Designing a minibinder for GrpE

How can a small helical protein cover a greasy surface that has charges along its edges? That is the problem posed by this site on the nucleotide exchange factor GrpE, here a metagenomic sequence that may represent a single domain. Its helices present leucine, isoleucine and phenylalanine beside acidic and basic side chains, which need water or a polar partner.

Target sequence: MRLKAEFDNYRRRKEKEVIDLLKYDGESVIKQFLSVLDDLDRLAKASEENGNNNNIEKIKEGIDLILNKINKRFEELEVASFTKPGDIVNPELHDALMMRTEDGKDENEILEVFEKGYRYKDRVIRHAKVVVNQTPS

Starting binder: SEEEEEVEKILEVLEAIIEDIEAYIDILKGDDPEDEEEMEKYIKALEDKVENAKAIIEKNKKILEAARAQ

Folding the sequences together gives this model.
């Protein structure tokens, strides 16, 4: 009984050390930051939907400028977002959350990007969350 | 180590991004924003995310310092 408790304490300490080392890599740090970018993207989308308000147009212009600066700074780190409407869904890059049908679109064509996917160097660190086209049967 | 230098560079770039966002938030708050309750909610949520991002950066700086002190 005492030896089991000492082993469990030792194992818990080693697991924490592994977790701390994982937090130490660059991918993990970038992943923790992505929610800030998602909030900026949401603000940009909200500004487009509310049109005609002068304060909202100023907010949109400022957010677009900040997003452009962020993209340039991410290029220094080899971090890039991917996926545009019109791409074909790829399970290695995208999570299809919803299906819709739109005329003139291909089967499995991406219609909308809900959440951007990101790549750090050659690794996908987060899948894009997308709406895909499903042709009627 | 190369990993320590990589993390340090990432943290520097993320801090610069946070400074850019904070400067923009200050501009928005300096205007007269009385017309848009919903946009004020989005800006507040962004401020909260910025504070969380700063905590993430500070935490990782402490991890980096601890690793270098070994």
């Amino acid at each position: 009984m005492r030896l089991k408790a000492e082993f469990d304490n030792y194992r818990r300490r080693k697991e924490k050390e592994v977790i701390d080392l994982l937090k130490y890599d660059g991918e993990s740090v970038i992943k923790q930051f992505l929610s800030v970018l998602d909030d900026l993207d949401r603000l940009a989308k909200a500004s487009e939907e509310n049109g005609n308000n002068n304060n909202i147009e100023k907010i949109k212009e400022g957010i677009d400028l900040i997003l452009n600066k962020i993209n340039k700074r991410f290029e220094e780190l080899e971090v890039a977002s991917f996926t545009k409407p019109g791409d074909i869904v790829n399970p290695e890059l995208h999570d299809a959350l919803m299906m819709r049908t739109e005329d003139g679109k291909d089967e499995n064509e991406i219609l909308e990007v809900f959440e951007k996917g990101y790549r750090y160097k050659d690794r996908v660190i987060r899948h894009a969350k997308v709406v895909v086209n499903q042709t009627p049967s | 180590s190369e990993e320590e230098e990589e993390v340090e560079k990432i943290l520097e770039v993320l801090e610069a991004i946070i400074e850019d966002i904070e400067a923009y938030i200050d501009i928005l708050k300096g205007d007269d924003p009385e017309d848009e309750e919903e946009m004020e909610k989005y800006i507040k949520a962004l401020e909260d995310k910025v504070e969380n991002a700063k905590a993430i950066i500070e935490k990782n700086k402490k991890i980096l310092e601890a690793a270098r002190a070994q």

The 70-residue binder lays two helices against the site. All structures and outcomes here come from calculation, not measurement. Each candidate carries mutations in the binder and is compared with the parent, the best design so far.

What follows from mutating valine 13 to tyrosine and alanine 53 to phenylalanine?

Prediction: The calculation disfavors the pair. On the first helix, Tyr13 keeps target Arg73 and Leu77 and adds a hydrogen bond to Glu76. On the second, Phe53 reaches target Gln32 as well as Phe33 and Val36. The binder shifts, however, suggesting that the added bulk fits poorly.

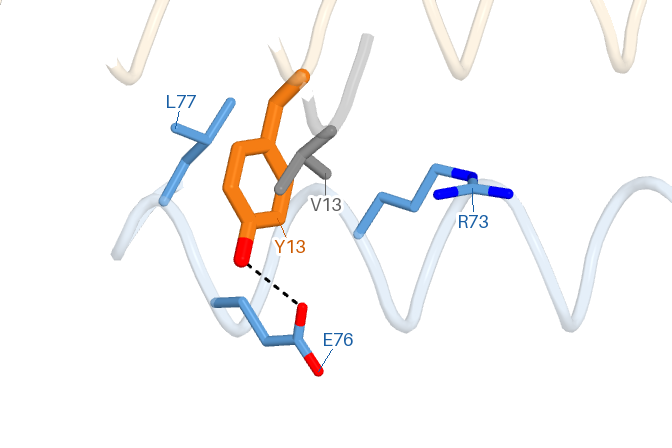
Valine 13 (gray) to tyrosine (orange), with target Arg73, Glu76 and Leu77 in blue. Here and below, any dashes link polar atoms that lie close in one sampled model; the text counts only contacts that most of the models share.

What about glutamate 3 to alanine with leucine 14 to phenylalanine?

Prediction: This candidate is favored and becomes the parent. Leu14 touches only target Phe33, whereas Phe14 also meets Val29, Ile30 and Phe74. Position 3 goes from no stable contact to grazing target Tyr24. Either mutation could supply the gain.

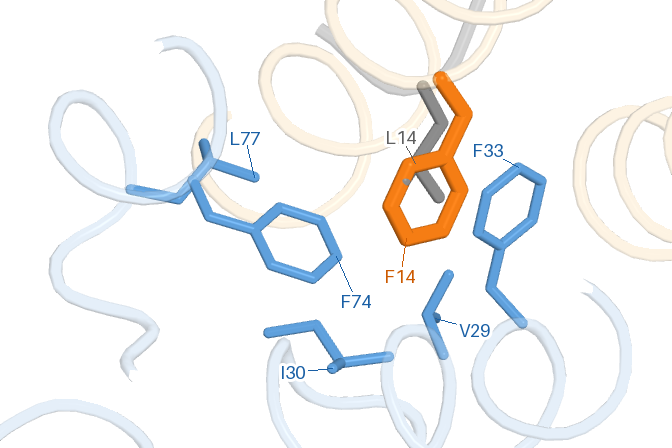
Leucine 14 to phenylalanine, among target Val29, Ile30, Phe33 and Phe74.

How does glutamate 6 to tyrosine fare alongside valine 7 to glutamate?

Prediction: It is strongly disfavored. Position 6 trades its hydrogen bond to target Tyr120 for one to the Leu77 backbone. Position 7 keeps target Val29 but loses Tyr24 and Asp25. Repulsion from that aspartate may contribute, though neither mutation is isolated.

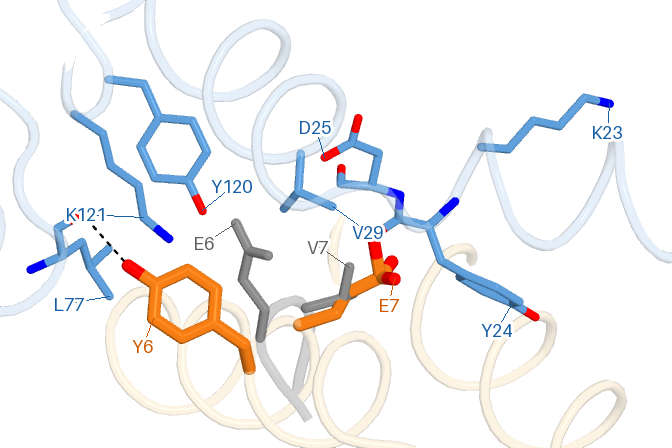
Glutamate 6 to tyrosine and valine 7 to glutamate, near target Tyr24, Asp25, Val29 and Tyr120.

What does aspartate 20 to glutamine do?

Prediction: The calculation disfavors it. Gln20 still lies against target Lys69, but the salt bridge to Arg73 is gone. A neutral amide probably suits this basic patch less than a carboxylate does.

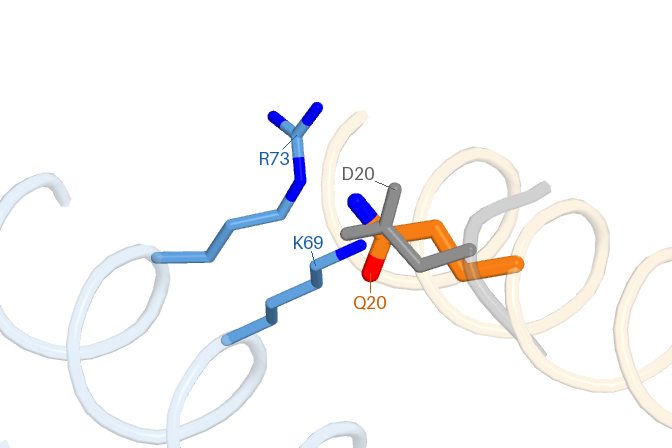
Aspartate 20 to glutamine, beside target Lys69 and Arg73.

And alanine 16 to glutamate, one helical turn away?

Prediction: The calculation is indifferent, so the parent stays. Glu16 adds a salt bridge to the existing contact with target Arg73, but also approaches target Glu76. Attraction and repulsion may cancel.

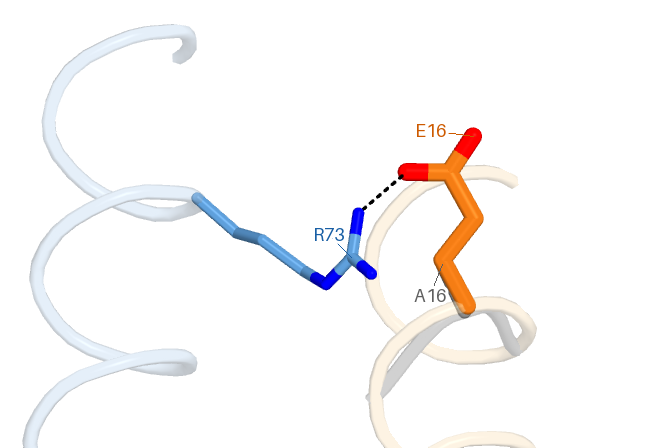
Alanine 16 to glutamate, beside target Arg73.

On the second helix, what comes of asparagine 60 to glutamine?

Prediction: This is heavily disfavored. Contact with target Val29 survives, but the hydrogen bond to Gln32 disappears, and binder Val7 and Ala53 lose some packing. The extra methylene likely carries the amide out of position.

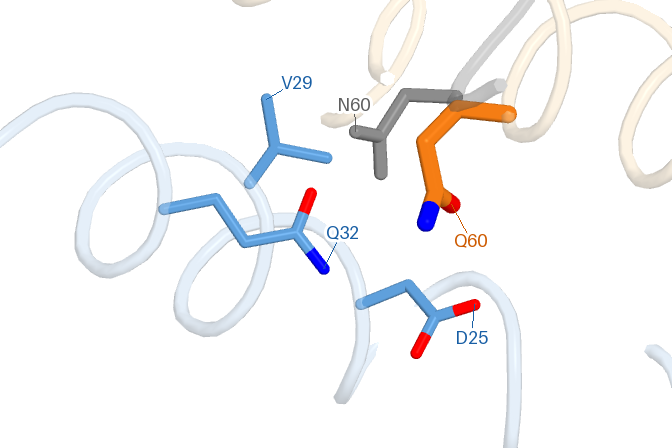
Asparagine 60 to glutamine, with target Asp25, Val29 and Gln32.

How do leucine 11 to asparagine and isoleucine 17 to valine perform together?

Prediction: They are disfavored. Position 11 gives up a faint contact with target Val29, while Val17 retains target Phe33, Ile70 and Arg73. The binder moves, and its Glu6 separates from target Tyr120. Either loss of hydrophobic bulk might cause that movement.

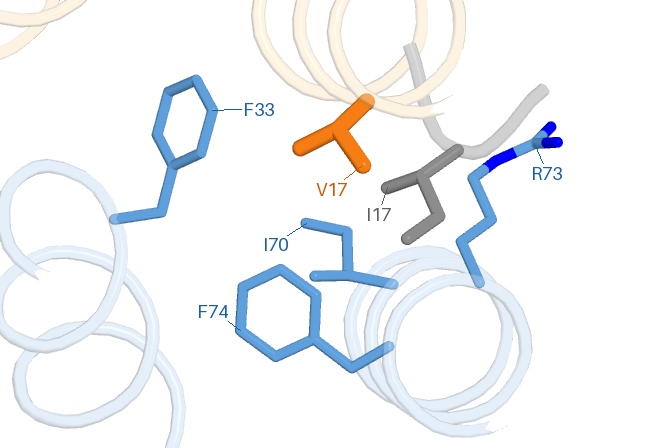
Isoleucine 17 to valine, with target Phe33, Ile70, Arg73 and Phe74.

What is the effect of lysine 9 to asparagine?

Prediction: It is neither favored nor disfavored. Lys9 rests on target Leu77, which the shorter asparagine only brushes, so this contact seems to matter little.

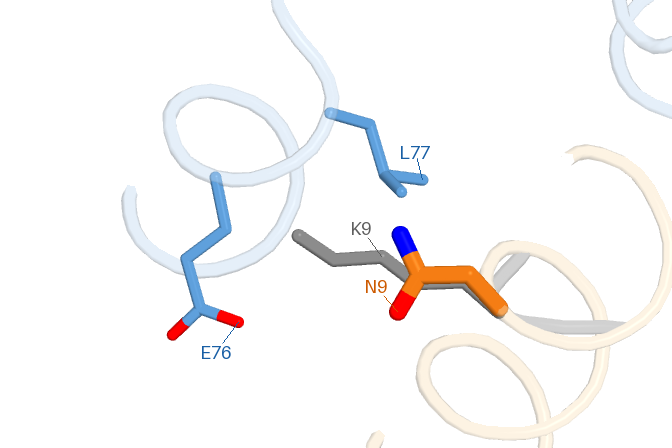
Lysine 9 to asparagine, near target Glu76 and Leu77.

What happens with valine 13 to glutamate plus glutamate 38 to lysine?

Prediction: The calculation disfavors this candidate. Glu13 turns packing against target Arg73 into a salt bridge and stays on Leu77, while position 38 keeps target Ile56. Placing a charge against leucine may cost more than the bridge returns, but Lys38 could also be responsible.

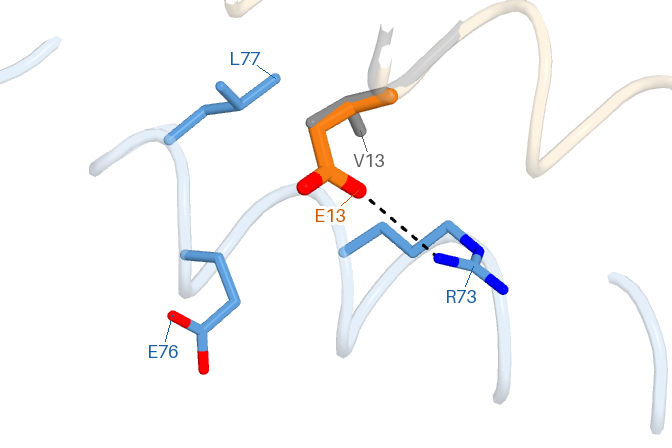
Valine 13 to glutamate, with target Arg73, Glu76 and Leu77.

Where do glutamate 36 to histidine and methionine 39 to tyrosine lead?

Prediction: The result is about level with the parent. Position 36 loses a marginal contact with target Asn55. Tyr39 covers target Asn55 and Ile59 just as methionine does, so the ring finds no new partner.

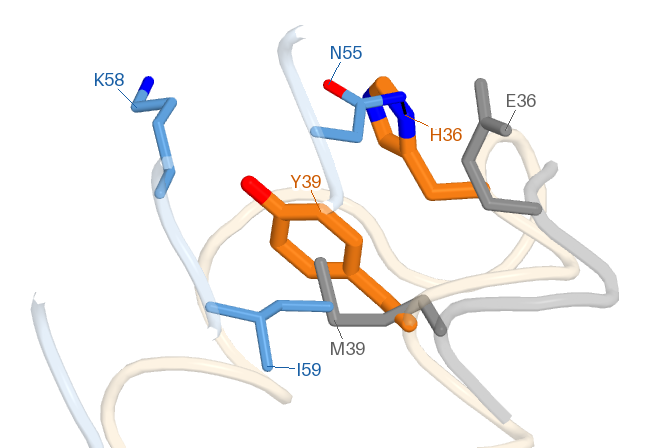
Glutamate 36 to histidine and methionine 39 to tyrosine, near target Asn55, Lys58 and Ile59.

What about alanine 3 to glycine with alanine 53 to tyrosine?

Prediction: The combination is disfavored. Position 3 still skims target Tyr24 and position 53 still meets target Phe33 and Val36, but several first-helix contacts lapse. Both candidates with a ring at 53 fare worse, hinting at crowding, although glycine may also loosen its helix.

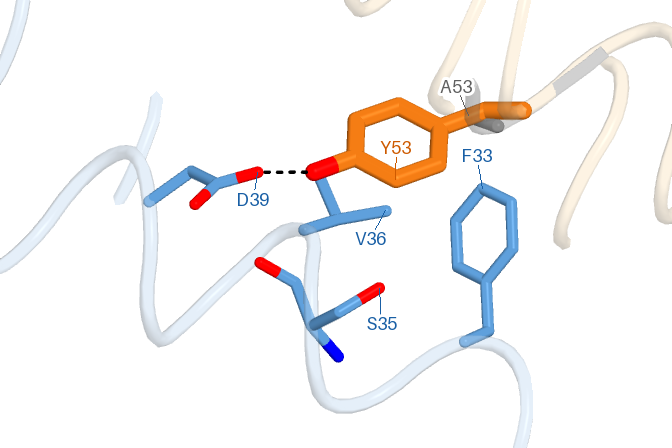
Alanine 53 to tyrosine, with target Phe33, Ser35, Val36 and Asp39.

How does leucine 64 to asparagine compare?

Prediction: The calculation shows no real preference. Packing on target Tyr24 dwindles to a light touch, suggesting that this leucine near the binder's end is dispensable.

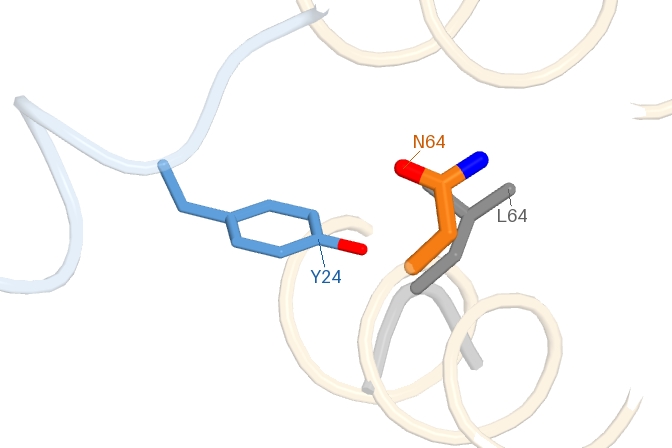
Leucine 64 to asparagine, beside target Tyr24.

What results from glutamate 4 to leucine and alanine 16 to serine?

Prediction: Essentially nothing changes. Glu4 has no lasting contact in the parent, and Leu4 only grazes target Tyr24. Ser16 sits against target Arg73 much as alanine does.

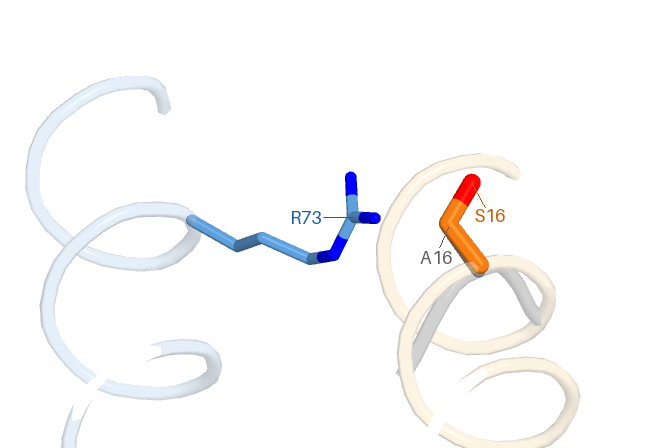
Alanine 16 to serine, beside target Arg73.

And glutamate 6 to histidine with isoleucine 17 to glutamine?

Prediction: This is roughly a tie. His6 leaves target Gly26 and Tyr120 to hydrogen-bond with Asp25. Gln17 exchanges target Phe33 for Phe74 and hydrogen-bonds to the Ile70 backbone. Binder Val7 loses its usual partners, but new contacts with target Leu21 and Leu22 may compensate.

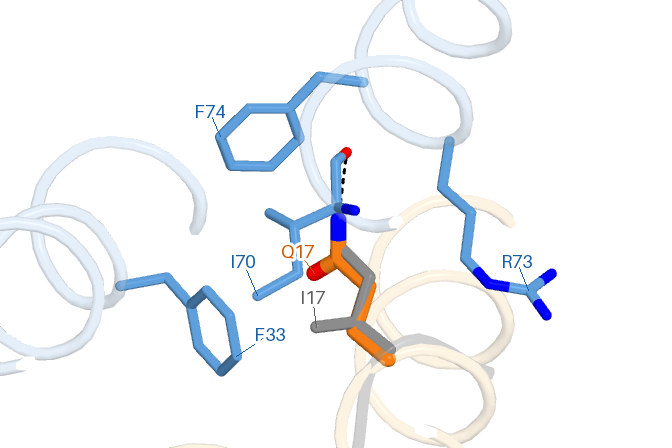
Isoleucine 17 to glutamine, with target Phe33, Ile70, Arg73 and Phe74.

What does lysine 49 to isoleucine bring?

Prediction: The calculation favors it, and it joins Ala3 and Phe14 in the new parent. Lys49 lies against target Asp39 without a steady salt bridge, whereas Ile49 reaches Leu40 too. Nearby, binder Tyr42 gains a hydrogen bond to the target's Ser47 backbone, and binder Asn52 gains one to target Ser35. The branched hydrophobic side chain plausibly seats the second helix better.

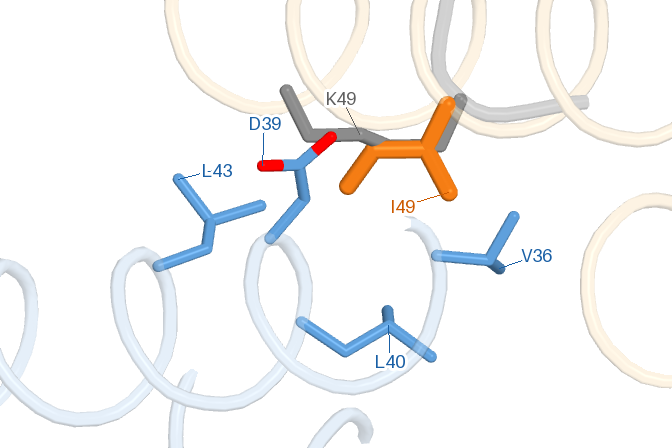
Lysine 49 to isoleucine, among target Val36, Asp39, Leu40 and Leu43.

How does this parent respond to isoleucine 10 to glutamate?

Prediction: The outcome is about even. Glu10 keeps target Gly26, Ile30 and Leu77 and adds a hydrogen bond to Tyr120, which may offset the cost of a charge in nonpolar surroundings.

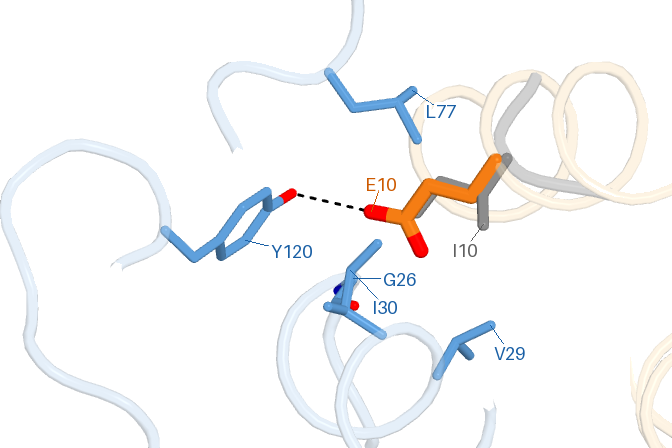
Isoleucine 10 to glutamate, with target Gly26, Ile30, Leu77 and Tyr120.

What of glutamate 38 to tyrosine with alanine 45 to leucine?

Prediction: Neither candidate nor parent is clearly favored. Tyr38 extends from target Ile56 to Ile59 as well, and position 45 remains on target Leu43. Binder Tyr42 loses its hold on target Ser47, so gains and losses may balance.

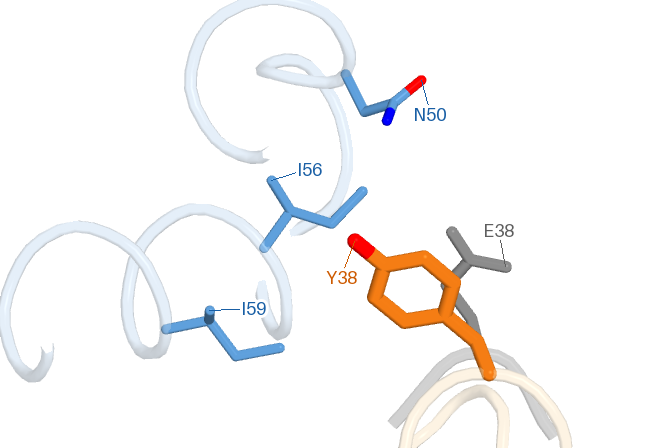
Glutamate 38 to tyrosine, near target Asn50, Ile56 and Ile59.

What follows from phenylalanine 14 to asparagine?

Prediction: The calculation rates the two about equally. Asn14 keeps target Phe33 but loses Val29, Ile30 and Phe74. Contacts gained elsewhere, including a salt bridge from binder Asp20 to target Lys69, do not fully explain why this costs so little.

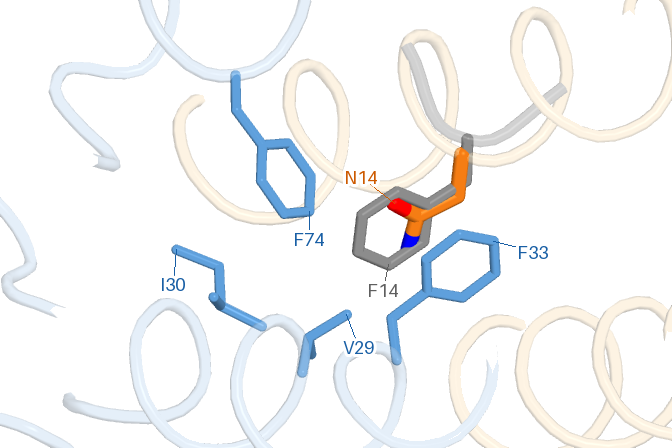
Phenylalanine 14 to asparagine, among target Val29, Ile30, Phe33 and Phe74.

The best design carries glutamate 3 to alanine, leucine 14 to phenylalanine and lysine 49 to isoleucine. It is strongly favored over the start, and its interface is predicted with confidence.

Final binder: SEAEEEVEKILEVFEAIIEDIEAYIDILKGDDPEDEEEMEKYIKALEDIVENAKAIIEKNKKILEAARAQ

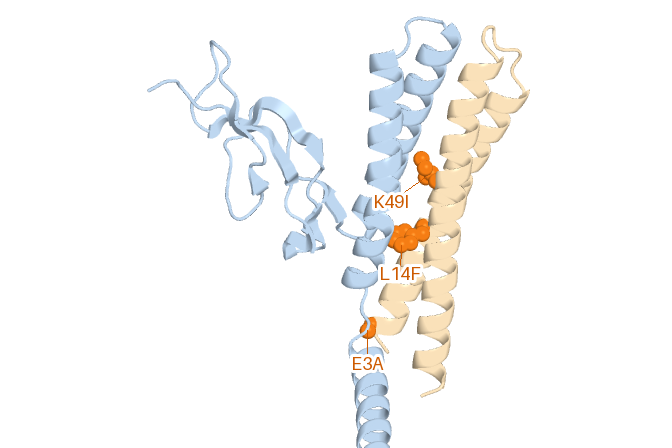
The final complex, with the target pale blue, the binder pale orange and the mutated side chains as orange spheres.

What, then, does this target want? On the binder's second helix, the predictions favor isoleucine at 49, against target Asp39 and Leu40, and the short amide of asparagine at 60, facing target Gln32. On the first, they favor aspartate at 20, opposite target Arg73. These preferences rest on single mutations and are the clearest.

Paired mutations more tentatively support valines at binder positions 7 and 13 and a small residue at 53. Binder Ile10, Phe14 and Ile17 cover the hydrophobic patch around target Ile30, Phe33 and Phe74, yet each position accepts a polar residue in a candidate that gains other contacts, so even the ring at 14 is not essential.

The predictions argue against lengthening the amide at 60 or neutralizing position 20 and, less certainly, against aromatic rings at 13 or 53 and glutamate at 7 or 13. An added salt bridge or hydrogen bond does not by itself ensure better predicted binding.